# Fitting an antibody to a helix and strand of a DUF302 protein

A protein surface that mixes exposed hydrocarbon, backbone polar groups and charges poses a hard chemical problem. A binder must cover the nonpolar parts while replacing the hydrogen bonds that polar groups give up with water. Our target, a DUF302 domain-containing protein, offers such a surface where a helix turns into a strand, and the binder is an antibody Fv. All structures and effects here are computed, and none has been confirmed by experiment.

Target sequence: MPESLPEGIVRYSSPYKFLDTILRLKSALMTEGFWLFATYDHSQAAKEVGLELPPTVVIVFGNPLAGTELMLQSSTLAIDLPSKLLIRQNLDKTVDVFFHRLSHLCQYHKLTDMIPKAEAFDERIIALIQNM

Starting Fv: VH: DVQLQESGPSLVKPSQTLSLTCSVTGDSISKGAWSWIRKFPGNRLEYMGYVGKNGATYYNPSLKSRISITRDTSKNQYYLDLNSVTTEDTATYYCANVDLDYWGQGTLVTVSA VL: DIVLTQSPATLSVTPGNSVSLSCRASQSLVFFLHWYQQKSHESPRLLIKAASERDSGIPSRFSGSGSGTDFTLSINSVETEDFGMYFCQQSEQVPLTFGGGTKLEIK

This is the structural model for those sequences.
């Protein structure tokens, strides 16, 4: 069933299994020069309170130089930085990767002058996901 | 397969810059990301940093602003410069890809007056 | 920084016996704990990636397990070529960090 996505979020199917998708994306992010800041395992957190969630991981990454430029121009954008990839295993064991476009976040935070640079960043991340 | 080999001086005086070269064969460095790691006497390993496909870098904060990692894609080489060395920088230096599954053989650099 | 603490520092074993090497992380890791072997005068060799996946060409006597903060490398029926240093390493976040190592030596 096609699911409508929230505005600004893109989804891509991974041809790899869950763990391999995560390993490939982390390697690709570092290869592009991004820093890895954190990884959140939402399914493990669910298990700690006695609930089940299919494998669900968020990778937190970014570039402090570019991120600082944006945050100097917006008092609110830091709530949504650094950038994140969501990797989720579906019930049929297929794996999806979701990305919230920085250009949409800039639009949401009324940082219109930075949208062209954010679009270039989005294109890099989308290509990275598609070529993993 | 990708092969990496470190080269450079084995002895550096305190306050000087330690400069090393990693020569890569079997693939183009322009397609990957490349790391420097060092191993101190007593077997402590320290990840120093990496340079990515487009020249962007990450440096371990423990090295503060003393470190620079650069590359020359025409020579298929990348480089480590470590400024203002002290005897505490004596270590075996390794180059490796960013995934740390291909390593050079290592080169011992001694910092001594 | 994520600190990785390995124990014991030295482990003496008779070939043919099995051993377990411990790595404890200062904070919970998702999957990004790796194991390396380093023999005298050699570079590190990747054994186990992502806590439990053997790298290509690694003998099946090596296995990895654990999650959260506690990780184990197991060697069933130690062979004479297995003696040397073993390091854990995390790639969860920058800076990437290594454990202090365990020396596996002949008893």
């Amino acid at each position: 069933m096609p699911e409508s996505l929230p505005e600004g979020i893109v989804r891509y199917s991974s041809p790899y299994k869950f763990l391999d998708t995560i390993l490939r994306l982390k390697s690709a992010l570092m290869t592009e020069g991004f820093w890895l800041f954190a990884t959140y395992d939402h399914s493990q957190a669910a298990k700690e309170v006695g609930l089940e969630l299919p494998p669900t991981v968020v990778i937190v990454f970014g570039n402090p130089l570019a991120g600082t430029e944006l945050m100097l121009q917006s008092s609110t954008l830091a709530i949504d930085l650094p950038s994140k990839l969501l990797i989720r295993q579906n019930l049929d064991k297929t794996v999806d990767v979701f990305f919230h476009r920085l250009s949409h976040l800039c639009q949401y935070h009324k940082l219109t002058d930075m949208i062209p640079k954010a679009e270039a960043f989005d294109e890099r991340i989308i290509a990275l996901i598609q070529n993993m | 397969d990708v092969q990496l080999q470190e080269s450079g001086p084995s002895l550096v005086k305190p306050s000087q810059t330690l400069s090393l070269t990693c020569s890569v064969t079997g693939d183009s460095i322009s397609k990957g990301a490349w790391s420097w790691i060092r191993k101190f006497p007593g077997n402590r390993l320290e990840y120093m940093g990496y340079v990515g496909k487009n020249g962007a870098t990450y440096y371990n904060p423990s090295l503060k602003s003393r470190i620079s990692i650069t590359r020359d894609t025409s020579k298929n080489q990348y480089y480590l410069d470590l400024n203002s060395v002290t005897t505490e920088d004596t270590a075996t230096y390794y180059c490796a890809n960013v995934d740390l599954d291909y390593w050079g053989q290592g080169t011992l650099v001694t910092v001594s007056a | 920084d994520i600190v990785l603490t390995q124990s014991p520092a030295t482990l003496s074993v008779t070939p043919g016996n099995s051993v377990s090497l411990s790595c404890r992380a200062s904070q919970s890791l998702v999957f990004f704990l790796h194991w390396y072997q380093q023999k005298s005068h050699e570079s590190p060799r990747l054994l186990i990636k992502a806590a439990s996946e053997r790298d290509s060409g690694i003998p099946s006597r090596f296995s990895g397990s654990g999650s959260g903060t506690d990780f184990t490398l197991s060697i069933n029926s130690v062979e004479t070529e297995d003696f040397g240093m073993y390091f854990c390493q995390q790639s969860e976040q920058v800076p990437l960090t290594f454990g202090g190592g365990t020396k596996l030596e002949i008893k």

Numbering is sequential along each chain. H: and L: mark the heavy and light chains, and target residues have no prefix. The target helix presents L19, I22, L23, K26, S27, M30, T31 and E32. After a turn at G33 and F34, the strand supplies W35 through T39, then D41.

Each mutant is built on and compared with the template, the best design so far.

## H:Y58->L

This CDR-H2 mutation is predicted to destabilize the complex. Leucine still packs on W35, as tyrosine did, but neighboring H:T57 loses its backbone hydrogen bond to W35. The light chain gains contacts with V57 and T39, which apparently do not compensate in this setting. The template stays.

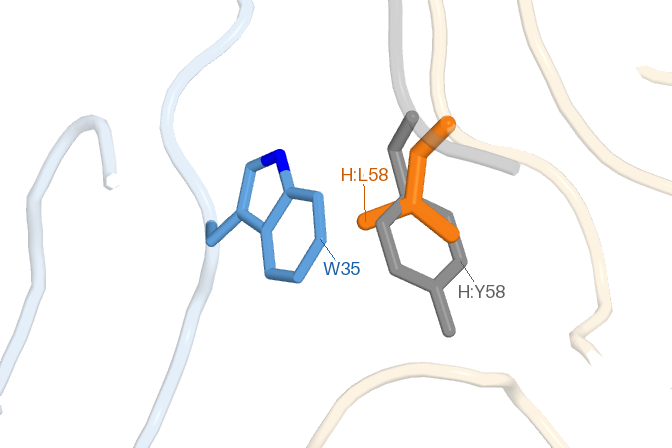
H:Y58->L beside target W35, with the old side chain gray, the new one orange and target residues blue. Here and below, any dashes link polar atoms that lie close in one sampled model; only those that persist from model to model count as bonds in the text.

## H:G32->S

Adding a small polar side chain in CDR-H1 is computed to be neutral. Glycine and serine both merely graze T31, so the hydroxyl seems to have little to offer. Glycine is kept.

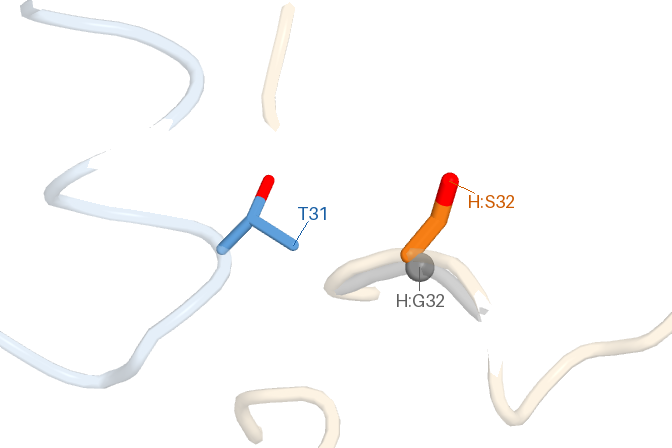
H:G32->S near target T31.

## H:T57->Y / L:F32->K / L:E92->Y

Together these mutations are predicted to destabilize the complex severely, and no reliable binding geometry emerges. In the template, H:T57 and L:E92 make backbone hydrogen bonds to W35 and K26, while L:F32 in CDR-L1 lies against I22, L23, K26 and T39. A lysine in that largely nonpolar patch, near the positive K26, is a plausible culprit, but either new tyrosine could contribute. None is retained.

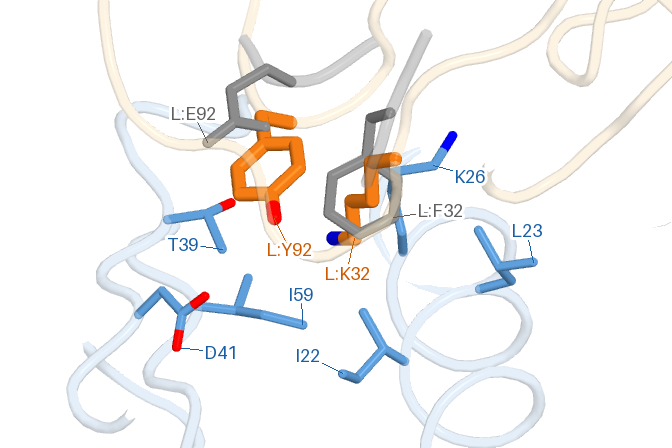
L:F32->K and L:E92->Y with target I22, L23, K26, T39 and D41.

## L:V30->L

The computed effect of this CDR-L1 mutation is negligible. Leucine rests on T39 and D41 just as valine does, and L:E92 gains hydrogen bonds to T39. Extra hydrocarbon presumably earns little against such polar partners, and valine remains.

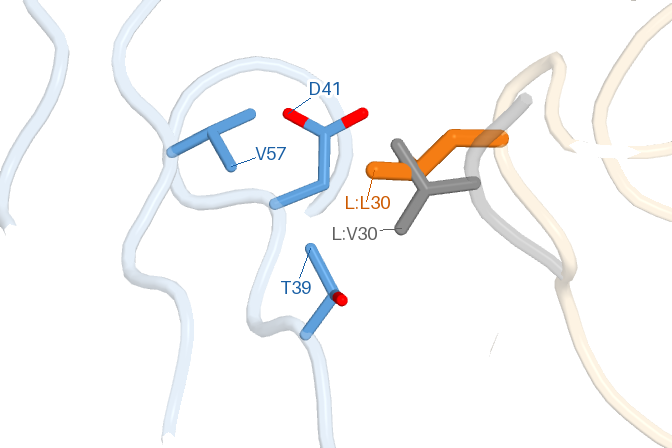
L:V30->L with target T39, D41 and V57.

## H:Y50->R / H:Y58->W / L:S91->R

This combination is computed to be unfavorable. At H:50 in CDR-H2, arginine preserves tyrosine's contact with M30 and its hydrogen bond to the F34 backbone, but leaves G33. Tryptophan at H:58 still packs only on W35, and L:91 in CDR-L3 still just brushes K26 and L36. The backbone hydrogen bonds from H:T57 to W35 and L:E92 to K26 disappear. The larger side chains may disturb their neighbors, though we cannot tell which matters most. The template is unchanged.

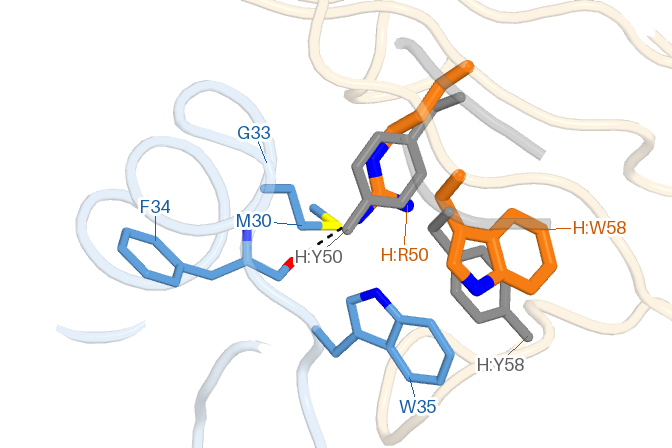
H:Y50->R and H:Y58->W with target M30, G33, F34 and W35.

## H:Y50->P / H:Y58->S / H:V98->I

Destabilization is predicted for this mutant. Proline and serine make no lasting contact where the tyrosines covered M30, G33 and W35, and the hydrogen bonds to F34 and W35 go too. Isoleucine in CDR-H3 keeps valine's contact with M30, and L:E92 gains hydrogen bonds to T39. Uncovering the turn probably accounts for the loss, and the mutant is set aside.

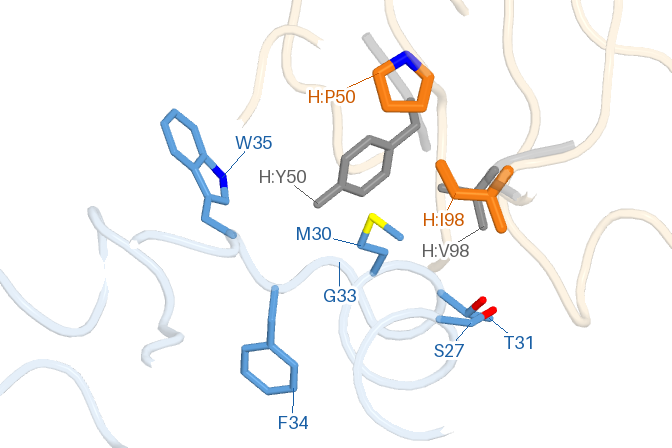
H:V98->I and H:Y50->P with target S27, M30, T31, G33, F34 and W35.

## H:Y50->N / H:Y58->L / L:V94->L

This set is predicted to stabilize the complex, and it becomes the template. Asparagine at H:50 hardly reaches M30 and gives up the hydrogen bond to F34, but H:L58 now spreads over M30, G33, F34 and W35. In CDR-L3, L:L94 keeps valine's W35 contact and backbone pairing with L36 while adding packing on M30 and L36. Framework H:P61 meets W35 and L:E92 engages A38 and the strand at T39, although H:T57 loses its hydrogen bond.

Recall that H:Y58->L alone was computed to be unfavorable. Shrinking H:50 may make room for both leucines to cluster around M30, but the gain can be credited only to the combination.

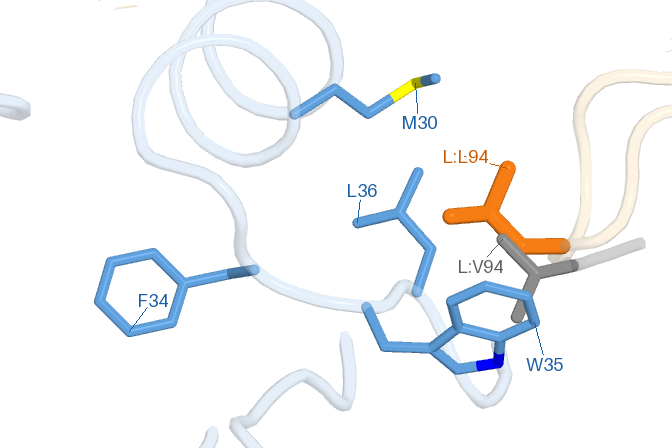
L:V94->L with target M30, F34, W35 and L36.

## L:L96->M

Methionine at this CDR-L3 position is computed to be strongly unfavorable. Like leucine, it scarcely touches M30, so the direct contact explains little. Elsewhere, H:L58 leaves M30, H:P61 leaves W35 and L:E92 leaves A38. We may infer that L:L96 supports the surrounding loops, and it stays.

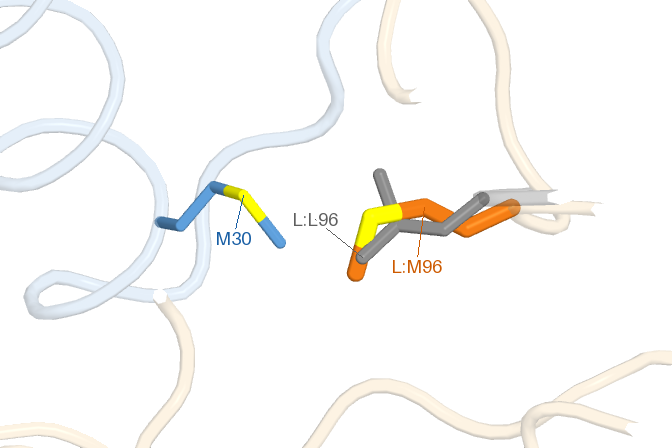
L:L96->M near target M30.

## H:V98->R

A large destabilization of the complex is predicted. Valine packs on M30, whereas arginine reaches S27, A28 and the backbone of M132, bringing its positive charge close to R24. The whole binder shifts. H:K53 loses its backbone hydrogen bond with T31 and its salt bridge with E32, and H:L58 leaves F34. New light-chain contacts with L23 and D20 apparently cannot repay the charge repulsion and lost contacts. Valine is retained.

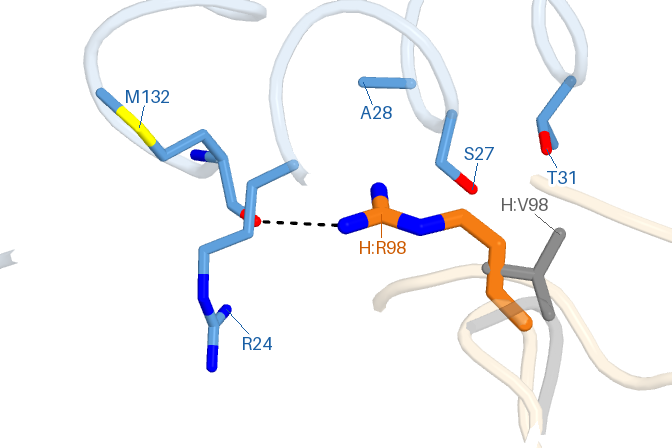
H:V98->R, with the old binder laid onto the new pose, among target R24, S27, A28, T31 and M132.

## H:L58->I

Swapping leucine for its isomer is computed to be unfavorable. Isoleucine holds M30 and G33 but misses F34 and W35. L:P95 also loses contact with W35, and L:E92 loses its backbone hydrogen bond to T39. Branching nearer the backbone probably suits this surface less well, so leucine stays.

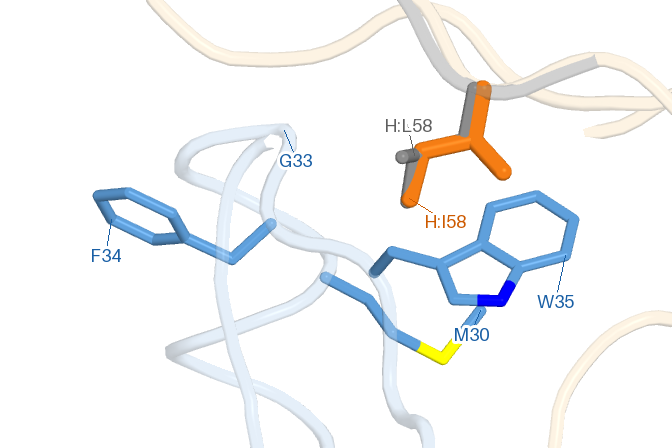
H:L58->I with target M30, G33, F34 and W35.

## L:E92->S

This CDR-L3 mutation is predicted to stabilize the complex and is carried forward. Serine keeps the backbone hydrogen bonds to K26 and T39. It gives up glutamate's packing on A38 and T39 and its side-chain hydrogen bond to the T39 backbone, and L:Q93 loses a hydrogen bond to F37. The contacts alone do not explain the gain. Perhaps glutamate costs more to strip of water than its interactions return.

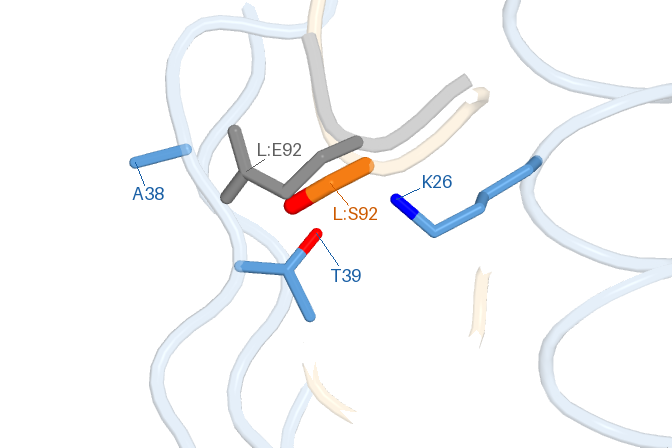
L:E92->S with target K26, A38 and T39.

## L:S91->E

No appreciable change in stability is predicted. Glutamate keeps serine's backbone hydrogen bond to K26 and adds packing against that lysine, but forms no salt bridge. Neighboring opposite charges do not guarantee a gain, and the template keeps serine.

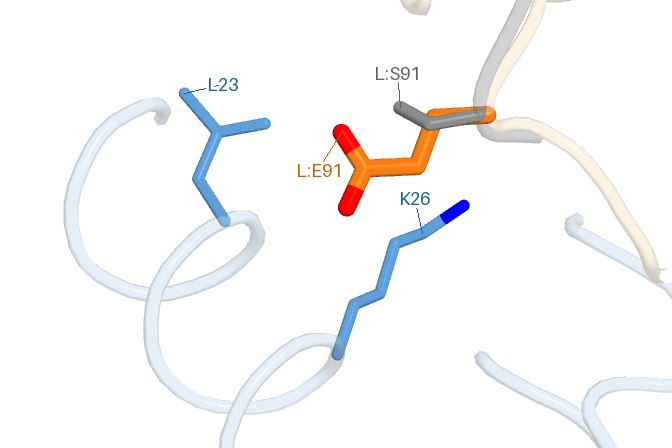
L:S91->E with target L23 and K26.

## L:L94->P

Proline here is computed to be highly unfavorable, leaving no dependable model of the complex. Leucine packs on M30, W35 and L36 and pairs with the L36 backbone. Proline lacks an amide hydrogen and restricts the loop, so it probably disrupts that pairing as well as the packing. The mutation is dropped.

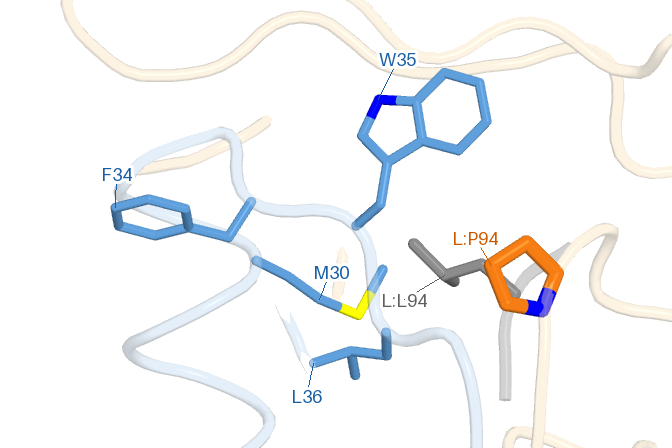
L:L94->P with target M30, F34, W35 and L36.

## L:V30->S

Serine is computed to be favorable and enters the template. Where valine only packed on T39 and D41, serine leaves T39 and hydrogen-bonds to D41. Framework L:S67 also gains a hydrogen bond to Q44. Since leucine made no difference earlier, this edge of the site seems to value a partner for the carboxylate more than nonpolar bulk.

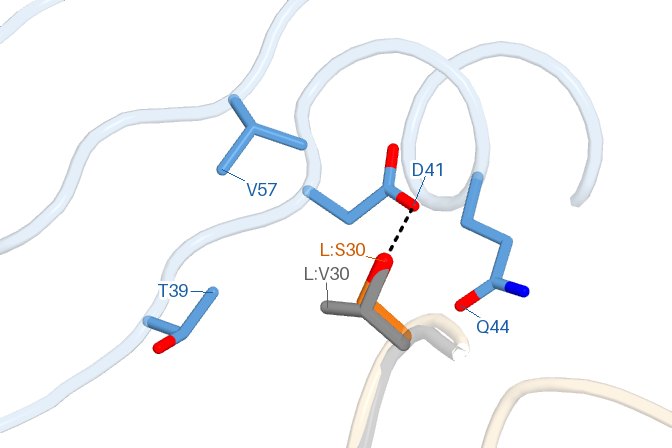
L:V30->S with target T39, D41, Q44 and V57.

## H:L58->R

This mutation is predicted to destabilize the complex greatly. Arginine keeps only the contact with W35, abandoning M30, G33 and F34. A long, charged side chain is probably ill suited to the nonpolar surface that leucine covers, and the template stands.

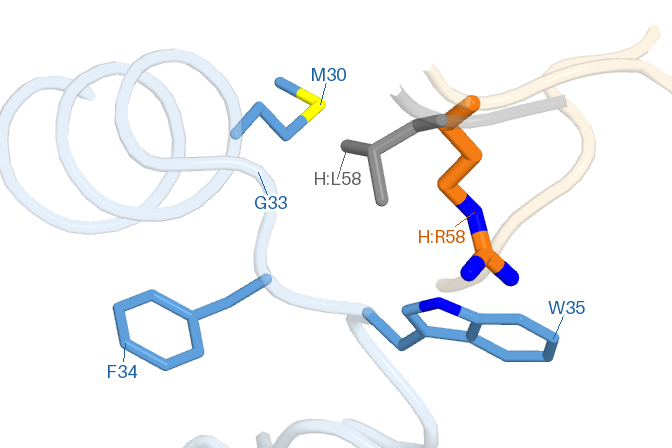
H:L58->R with target M30, G33, F34 and W35.

## H:L58->Y / L:S30->V / L:L94->H

The computed outcome is markedly unfavorable. Tyrosine at H:58 touches only W35, while valine at L:30 returns to T39 and forfeits the hydrogen bond to D41. Histidine preserves the contacts of L:L94 and adds a hydrogen bond to the L36 backbone. H:P61 and L:P95 leave W35, and L:S67 leaves Q44. Reverting L:30 likely contributes, given the earlier single mutation, but the other shares cannot be separated. The mutant is not kept.

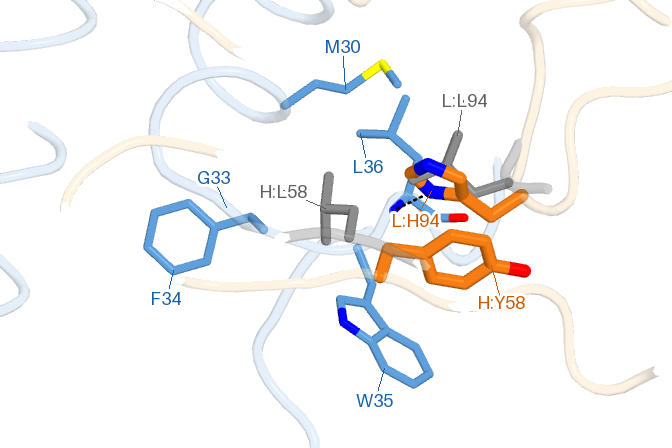
L:L94->H and H:L58->Y with target M30, G33, F34, W35 and L36.

## The resulting design

The best design carries H:Y50->N / H:Y58->L / L:V30->S / L:E92->S / L:V94->L. Its interface is modelled with confidence, and its complex is predicted to be far more stable than the starting one.

Final Fv: VH: DVQLQESGPSLVKPSQTLSLTCSVTGDSISKGAWSWIRKFPGNRLEYMGNVGKNGATLYNPSLKSRISITRDTSKNQYYLDLNSVTTEDTATYYCANVDLDYWGQGTLVTVSA VL: DIVLTQSPATLSVTPGNSVSLSCRASQSLSFFLHWYQQKSHESPRLLIKAASERDSGIPSRFSGSGSGTDFTLSINSVETEDFGMYFCQQSSQLPLTFGGGTKLEIK

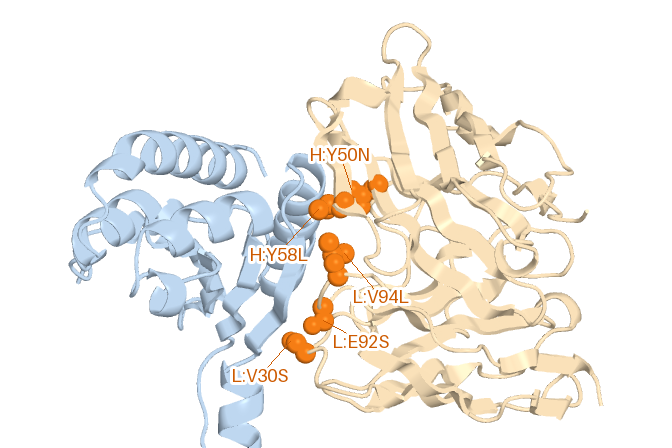
The whole final complex, with the target pale blue, the binder pale orange and side chains that differ from the start as orange spheres.

## What this target wants

The predictions favor close nonpolar packing around M30 and W35. Leucines at H:58 and L:94 provide it when combined with the smaller asparagine at H:50, with H:V98 on M30 and L:L96 apparently in support. They also favor backbone hydrogen bonds from CDR-L3, joining L:94 to L36, L:91 to K26, and L:92 to K26 and T39. Serine suffices at L:91 and is preferred to glutamate at L:92, while a serine at L:30 gives D41 a hydrogen-bond partner.

Along the helix, the best model retains aromatic L:F31 on L19 and L:F32 across L19, I22, L23 and K26. It also keeps H:K53 paired with E32 and H:D99 with S27, though none of these binder positions was varied alone.

The predictions argue against arginine at H:58 or H:98, proline at L:94, and even the conservative-looking isoleucine at H:58 or methionine at L:96. They favor well-fitted aliphatic side chains at the center of the site and small polar ones near T39 and D41.